The target is an SCP2 domain-containing protein from a Candidatus Helarchaeota archaeon, and the sequence may represent only one of its domains. The site spans one face of a helix, bearing acidic and hydrophobic side chains, and the neighbouring strands.

Target sequence: MKTEIEIIGEMLFATYYSKEKEERDKLTEDWNRTFLITIKEQGTLIVSIIDGEISIKVIEEGEEKPEVDFEMEADVETLTKFTVYSSYGIKDWFKRFGNILRRKVKFKPFRKIRDVIRMARIMGV

Starting nanobody: QVQLQESGGGLVQPGGSLRLSCAASGLTFTFGVYSWYRQAPGKERELVATTGTLSGFTQYADSVKGRFTISRDNAKNTVSLQMNSLKPEDTAVYYCNLQVPEFPPSSQYWGQGTQVTVSS

Predicted complex (target, then binder):
């Protein structure tokens, strides 16, 4: 049976590659990261963005988590809003989603909030 | 080894319809994305339509919105493109593409292409 974590992984992957290559290259310029996205009660994705190319894999329950640049955790509703409600301007994005980030998203280490914001812009619509 | 085979191309009059199919074999992944691309003579290959292997997510190029519909049949591992209200500018070789998220880089698989010609 399909799980929601697999569907979310697919949607993130498809959303990124639905963008034009020029836009992808601009969004990911000088930004190479591997990170975890934990979706409450659903599971964990490991995501790599290297030289503008994305890869995504589900980490199975009990599987050892690799060392990554940052981690985030959110519920399904919050992640769906990230991927659906995107803004190309940083001010507009903060106006719409800043409160949601502070209330609904856990991430570590906390000093990586700019990476989380960048990730949201890269993976959004 | 993933293989994609397109079918359903042909010659059709303007205003007509065609249905393209892409049969996939050798699938061993958790999820991925099917796409149809097309390439007209002298032009770069362009994205036409996209759907996920698990979700009902779809997206279309502006030039085909309202006329083309992508669909999939996971039991048969096929993806289809219903093309209605065809125009001469839709003439191209249409390619099926499957992209899967393997660490890194993600893998892409291409079919051989099927010709669609819209002409009086």
């Amino acid at each position: 049976m399909k799980t929601e974590i697999e569907i979310i992984g697919e949607m993130l992957f498809a959303t990124y590659y639905s963008k034009e290559k020029e836009e992808r290259d601009k969004l990911t310029e000088d930004w190479n990261r591997t990170f975890l996205i934990t979706i409450k009660e659903q599971g964990t994705l490991i995501v790599s963005i290297i030289d503008g190319e994305i890869s995504i894999k589900v980490i199975e329950e009990g599987e050892e988590k690799p060392e990554v640049d940052f981690e985030m955790e959110a519920d399904v509703e919050t992640l769906t809003k990230f991927t659906v409600y995107s803004s190309y301007g940083i001010k507009d994005w903060f106006k719409r989603f800043g409160n949601i980030l502070r209330r609904k998203v856990k991430f570590k280490p906390f000093r990586k909030i700019r990476d989380v914001i960048r990730m949201a812009r890269i993976m959004g619509v | 080894q993933v293989q994609l085979q397109e079918s359903g191309g042909g010659l059709v009059q303007p205003g007509g319809s065609l249905r393209l199919s892409c049969a996939a074999s050798g699938l061993t992944f958790t999820f991925g994305v099917y796409s149809w691309y097309r390439q007209a003579p002298g032009k770069e290959r362009e994205l036409v339509a996209t759907t996920g292997t698990l979700s009902g997510f779809t997206q279309y190029a502006d030039s085909v919105k309202g006329r083309f519909t992508i669909s999939r049949d996971n039991a048969k591992n096929t993806v289809s493109l219903q093309m209605n209200s065809l125009k001469p500018e839709d003439t191209a070789v249409y390619y099926c593409n499957l992209q899967v998220p393997e660490f890194p880089p993600s893998s892409q698989y291409w079919g051989q292409g099927t010709q669609v010609t819209v002409s009086s």

Numbering runs sequentially along each chain rather than by an antibody scheme, and every replacement is in the binder. All structures and binding outcomes are computed, with none measured experimentally.

The starting design is the initial running best. The first variant changes P to V at position 101 and F to Y at position 103, in CDR3. The proline rests against target F13, S55 and I56, and the phenylalanine against I46, S48, S55 and K57. Predicted binding is reduced. No reliable pose emerges, so the effects of freeing the backbone and adding a hydroxyl cannot be separated.

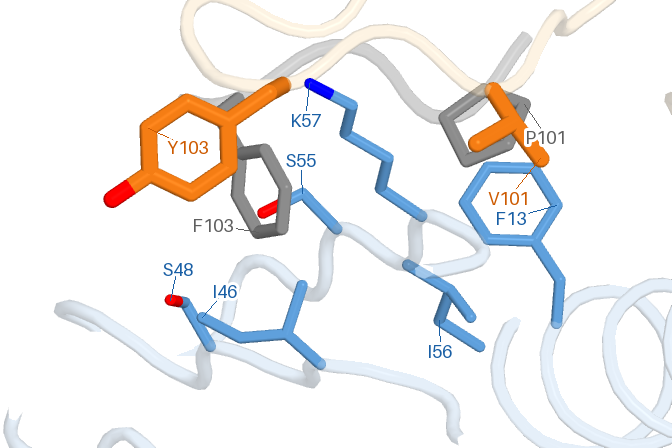
Replacements at 101 and 103 are overlaid on the earlier pose near target F13 and I46, with old side chains gray, new ones orange and target residues blue. Here and below, any dashes link polar atoms that lie close in one sampled model; a bond that most other predictions lack is treated as absent in the text.

The next variant combines V to P at position 33, T to S at position 53 and P to S at position 101. Binder V33 contacts target F13 and A14, while binder T53 hydrogen-bonds to target E10. It underperforms the start in silico. Its placement is uncertain, and no single replacement can be blamed.

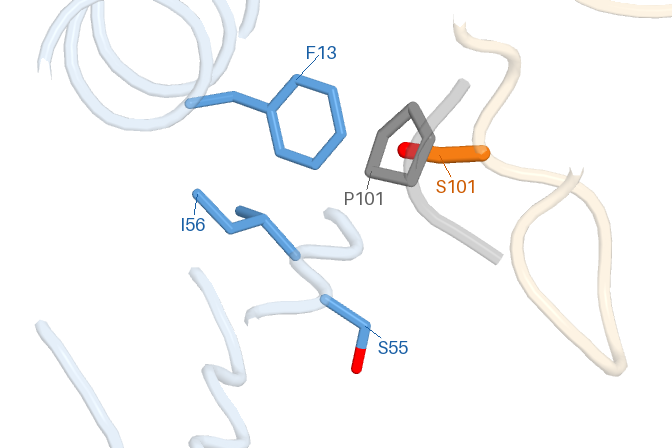
P to S at position 101 is overlaid on the earlier pose beside target F13, S55 and I56.

P to S at position 101 is then paired with F to I at position 31, where the CDR1 ring touches target E6, G9, E10 and I56. The modelled interface improves, and this becomes the running best. Binder I31 exchanges target E6 for F13, while binder S101 keeps its F13 contact and hydrogen-bonds to the backbone of target I56. Hydrophobic packing and a bond to the strand may both contribute.

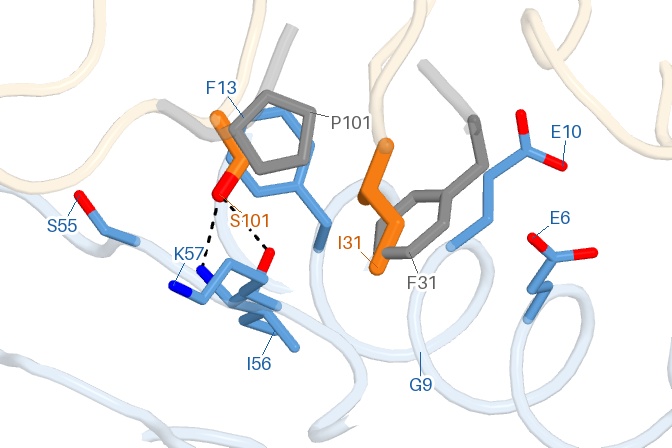
Replacements at 31 and 101 are shown with target G9, E10, F13 and I56.

That serine, bonded to target I56 and lying against F13, is changed next: S to E at position 101. Predicted affinity falls sharply. The binder cannot be placed reliably, perhaps because a long, charged side chain fits poorly beside these hydrophobic residues.

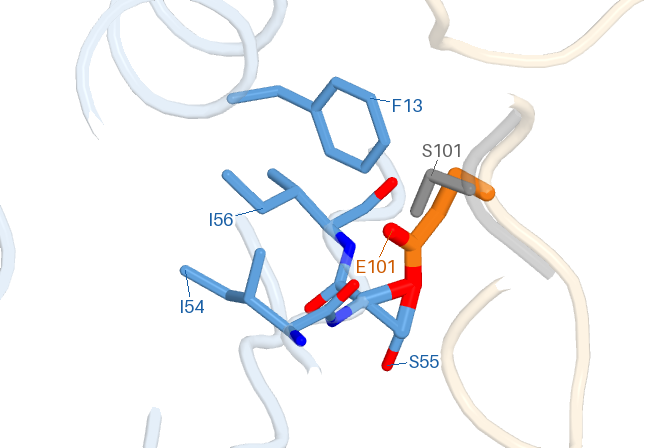
S to E at position 101 is shown beside target F13 and I56.

S to N at position 101 puts a neutral amide in place of the same hydroxyl. The result is a large predicted loss, again without a dependable pose. Since asparagine is uncharged and can hydrogen-bond, size or geometry seems to be limiting.

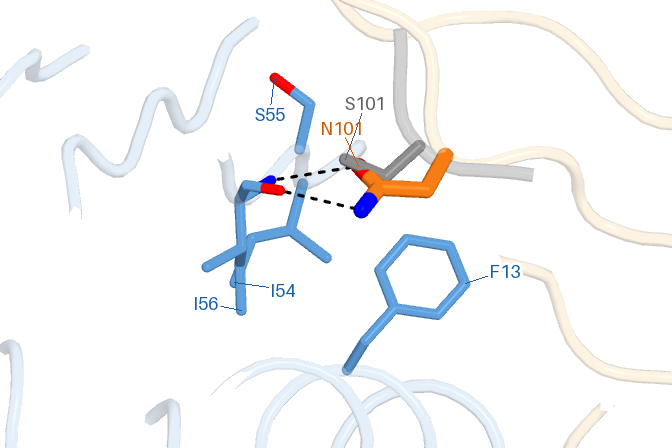
S to N at position 101 is shown beside target F13 and I56.

Another variant makes S to L at position 101 and S to L at position 106, where serine only grazes target F13, Y17 and E53 to S55. Predicted binding is greatly reduced. No clear pose is found; crowding at 101 is plausible, although the second leucine may contribute.

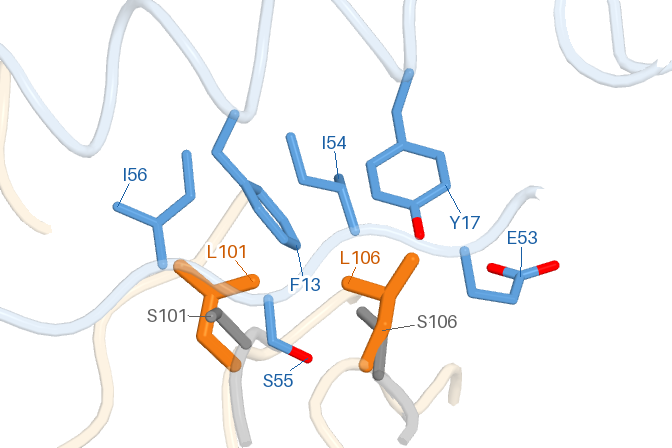
Leucines at 101 and 106 are overlaid on the earlier pose near target F13, Y17 and I56.

S to H at position 101 is tried with V to F at position 33, whose valine sits against target A14. This variant badly underperforms in silico, and the running best keeps both residues. Its contacts cannot be assigned, but either ring could be too bulky beside the helix.

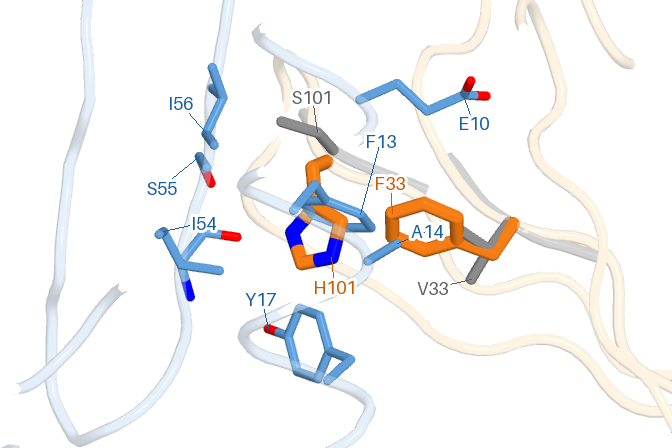
Replacements at 33 and 101 are overlaid on the earlier pose near target F13, A14 and I56.

In CDR2, L to K at position 54 accompanies S to D at position 55. The leucine contacts target K2, E6 and E10, while the serine touches I7 and hydrogen-bonds to E10. Predicted affinity falls. The lysine forms a salt bridge with target E6, but the aspartate loses the bonds to E10, suggesting that repulsion between carboxylates outweighs the new pairing.

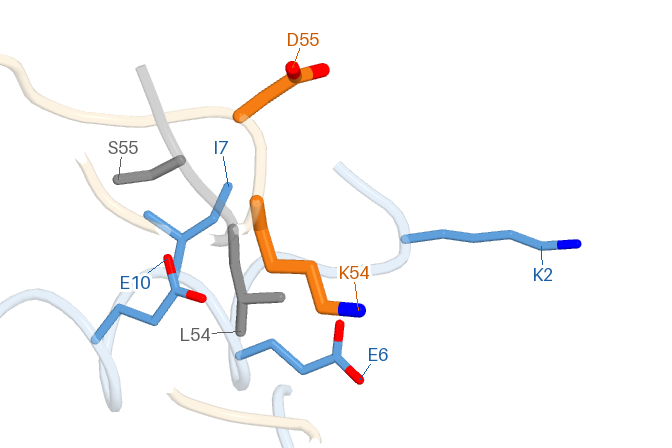
Replacements at 54 and 55 are shown with target E6, I7 and E10.

The following variant carries I to M at position 31, Q to Y at position 99 and V to T at position 100. The isoleucine contacts target G9, E10, F13 and I56, the glutamine meets F13 and Y17, and the valine brushes F13. The modelled interface deteriorates. Methionine loses target F13 while the other positions keep their partners, which tentatively implicates position 31.

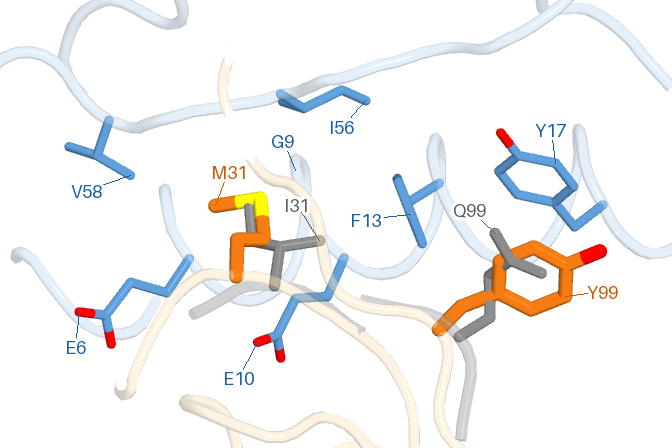
Replacements at 31 and 99 are shown with target F13, Y17 and I56.

S to Y at position 55 enlarges the serine that meets target I7 and E10. This brings a predicted gain and is carried forward. Tyrosine lies against target K2, I7 and E10, keeping the backbone bond to E10, and binder G56 adds another, although binder T53 loses its side-chain bond. Broader coverage of the helix probably compensates for the lost polar contacts.

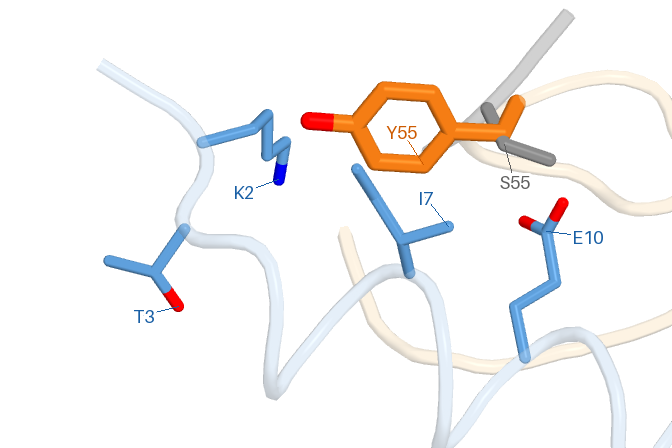
S to Y at position 55 is shown with target K2, I7 and E10.

On this running best come I to Y at position 31, T to Y at position 53 and F to S at position 57. The isoleucine contacts target G9, F13 and I56, the threonine backbone bonds to E10, and the phenylalanine covers I7, E10 and M11. Predicted affinity falls steeply. Without a trustworthy pose, added bulk and lost packing both remain possible causes.

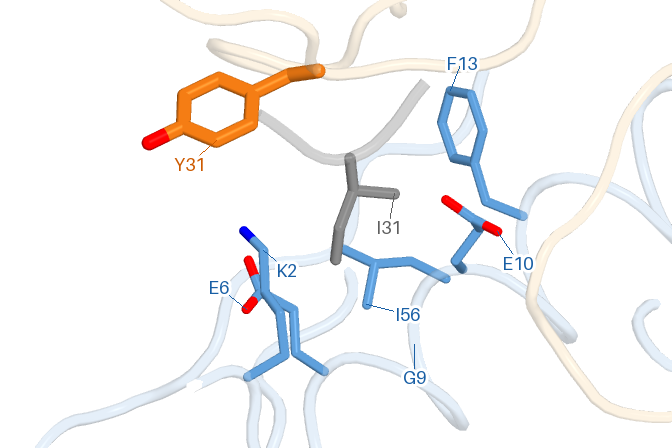
I to Y at position 31 is overlaid on the earlier pose near target G9, F13 and I56.

F to S at position 57 recurs with T to P at position 50 and Q to Y at position 99. The threonine touches target S18, and the glutamine F13 and Y17. The modelled interface deteriorates markedly. The binder shifts, and although the serine bonds to target E10 and the tyrosine to R24, contact with I7, M11 and S18 dwindles or disappears. The new hydrogen bonds apparently cannot replace that packing.

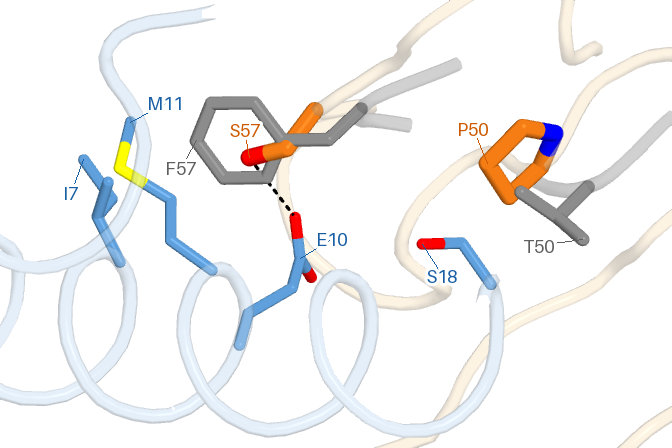
Replacements at 50 and 57 are shown with target I7, E10, M11 and S18.

S to P at position 106 alters a residue with no persistent target contact. A large predicted loss follows, with no settled pose. Contacts do not explain it, though a proline directly after binder P104 and P105 may overconstrain the loop.

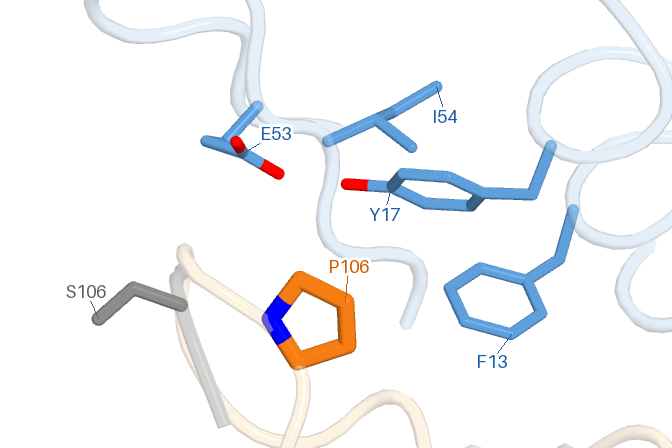
S to P at position 106 is shown near target Y17, E53 and I54.

A further variant joins Y to K at position 55, F to Q at position 103 and P to R at position 105. The tyrosine covers target K2, I7 and E10, while the other two lie across the strands, including I46 and I50 respectively. Predicted binding is reduced. Glutamine hydrogen-bonds to target S55 and arginine pairs with D51, but the lost packing against isoleucines probably matters more.

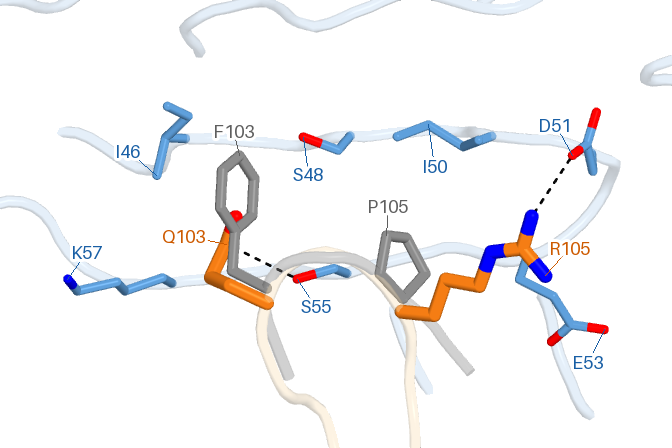
Replacements at 103 and 105 are shown with target I46, I50, D51 and S55.

L to R at position 54 replaces a leucine that leans on target E6 and bonds to E10 through its backbone. Predicted binding is essentially unchanged, so the running best stands. Arginine keeps that bond and forms a salt bridge with E6, whose benefit may be offset by the cost of desolvating the charges.

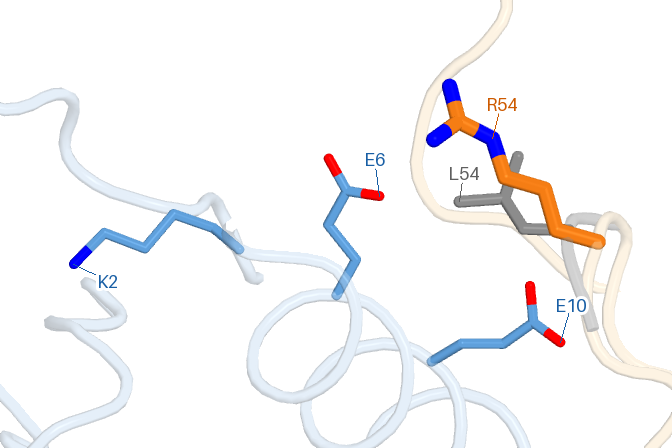
L to R at position 54 is shown with target K2, E6 and E10.

G to K at position 52 is tried alongside V to M at position 100 and S to E at position 101. The glycine and valine make only glancing contact with target E10 and F13 respectively, while the serine lies against F13 and bonds to the I56 backbone. Predicted affinity falls drastically. No reliable pose is obtained, and since the glutamate alone already produces a large predicted loss, the other two replacements cannot be judged.

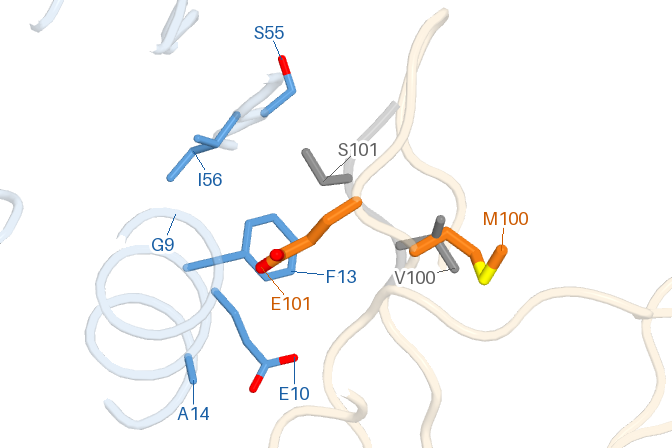
Replacements at 100 and 101 are overlaid on the earlier pose near target E10, F13 and I56.

L to R at position 54 is then combined with P to V at position 105 and S to P at position 106. The old proline contacts target S48, I50 and E53 to S55, whereas the serine has no stable partner. The variant outperforms the running best in silico and replaces it. Arginine again pairs with target E6, valine only skims the strands, and the new proline settles on E53 and I54. Binder F103 also reaches target V47, while binder Q99 and P104 gain hydrogen bonds to target Y17 and S48 respectively. Removing the proline at 105 may let the loop accommodate one at 106, although the valine is never tested alone.

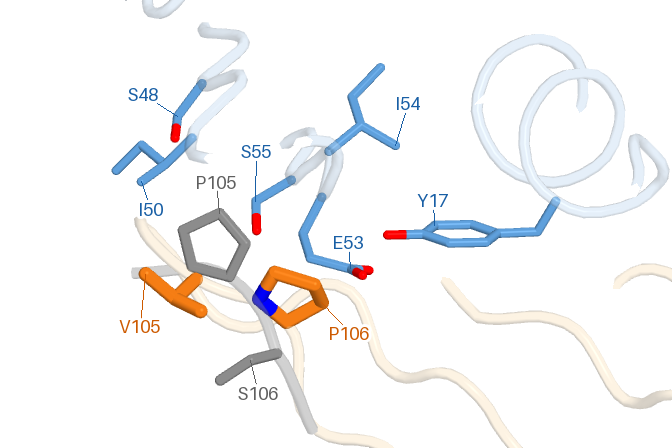
Replacements at 105 and 106 are shown with target I50, E53, I54 and S55.

This last variant is the best overall, differing from the start by binder I31, R54, Y55, S101, V105 and P106. It far outperforms the starting design in silico, although its interface is predicted with only moderate confidence.

Final nanobody: QVQLQESGGGLVQPGGSLRLSCAASGLTFTIGVYSWYRQAPGKERELVATTGTRYGFTQYADSVKGRFTISRDNAKNTVSLQMNSLKPEDTAVYYCNLQVSEFPVPSQYWGQGTQVTVSS

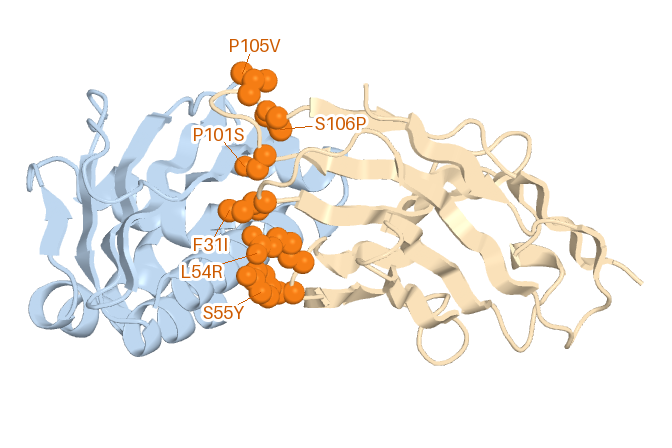
The whole final complex is shown with the target pale blue, the binder pale orange and the side chains that differ from the start as orange spheres.

The predictions favour a binder that fits closely around target F13 and I56, where helix meets strand. Isoleucine at binder position 31 and serine at 101 suit this patch together, supported by binder V33 and Q99. Position 101 appears to need a small side chain able to bond to the strand backbone, since every variant that enlarges the serine gives a large predicted loss.

Along the helix, the models favour a CDR2 backbone that hydrogen-bonds to target E10, with aromatic side chains at binder positions 55 and 57 covering target I7 and M11. Position 54 accepts leucine or arginine, while an acidic residue at 55 seems best avoided. Over the strands, the favoured CDR3 has phenylalanine at 103, a backbone bonded to target S48 and S55, and prolines at 104 and 106 separated by valine rather than a third proline. Across the site, the predictions generally disfavour giving up hydrophobic packing for an isolated salt bridge or hydrogen bond.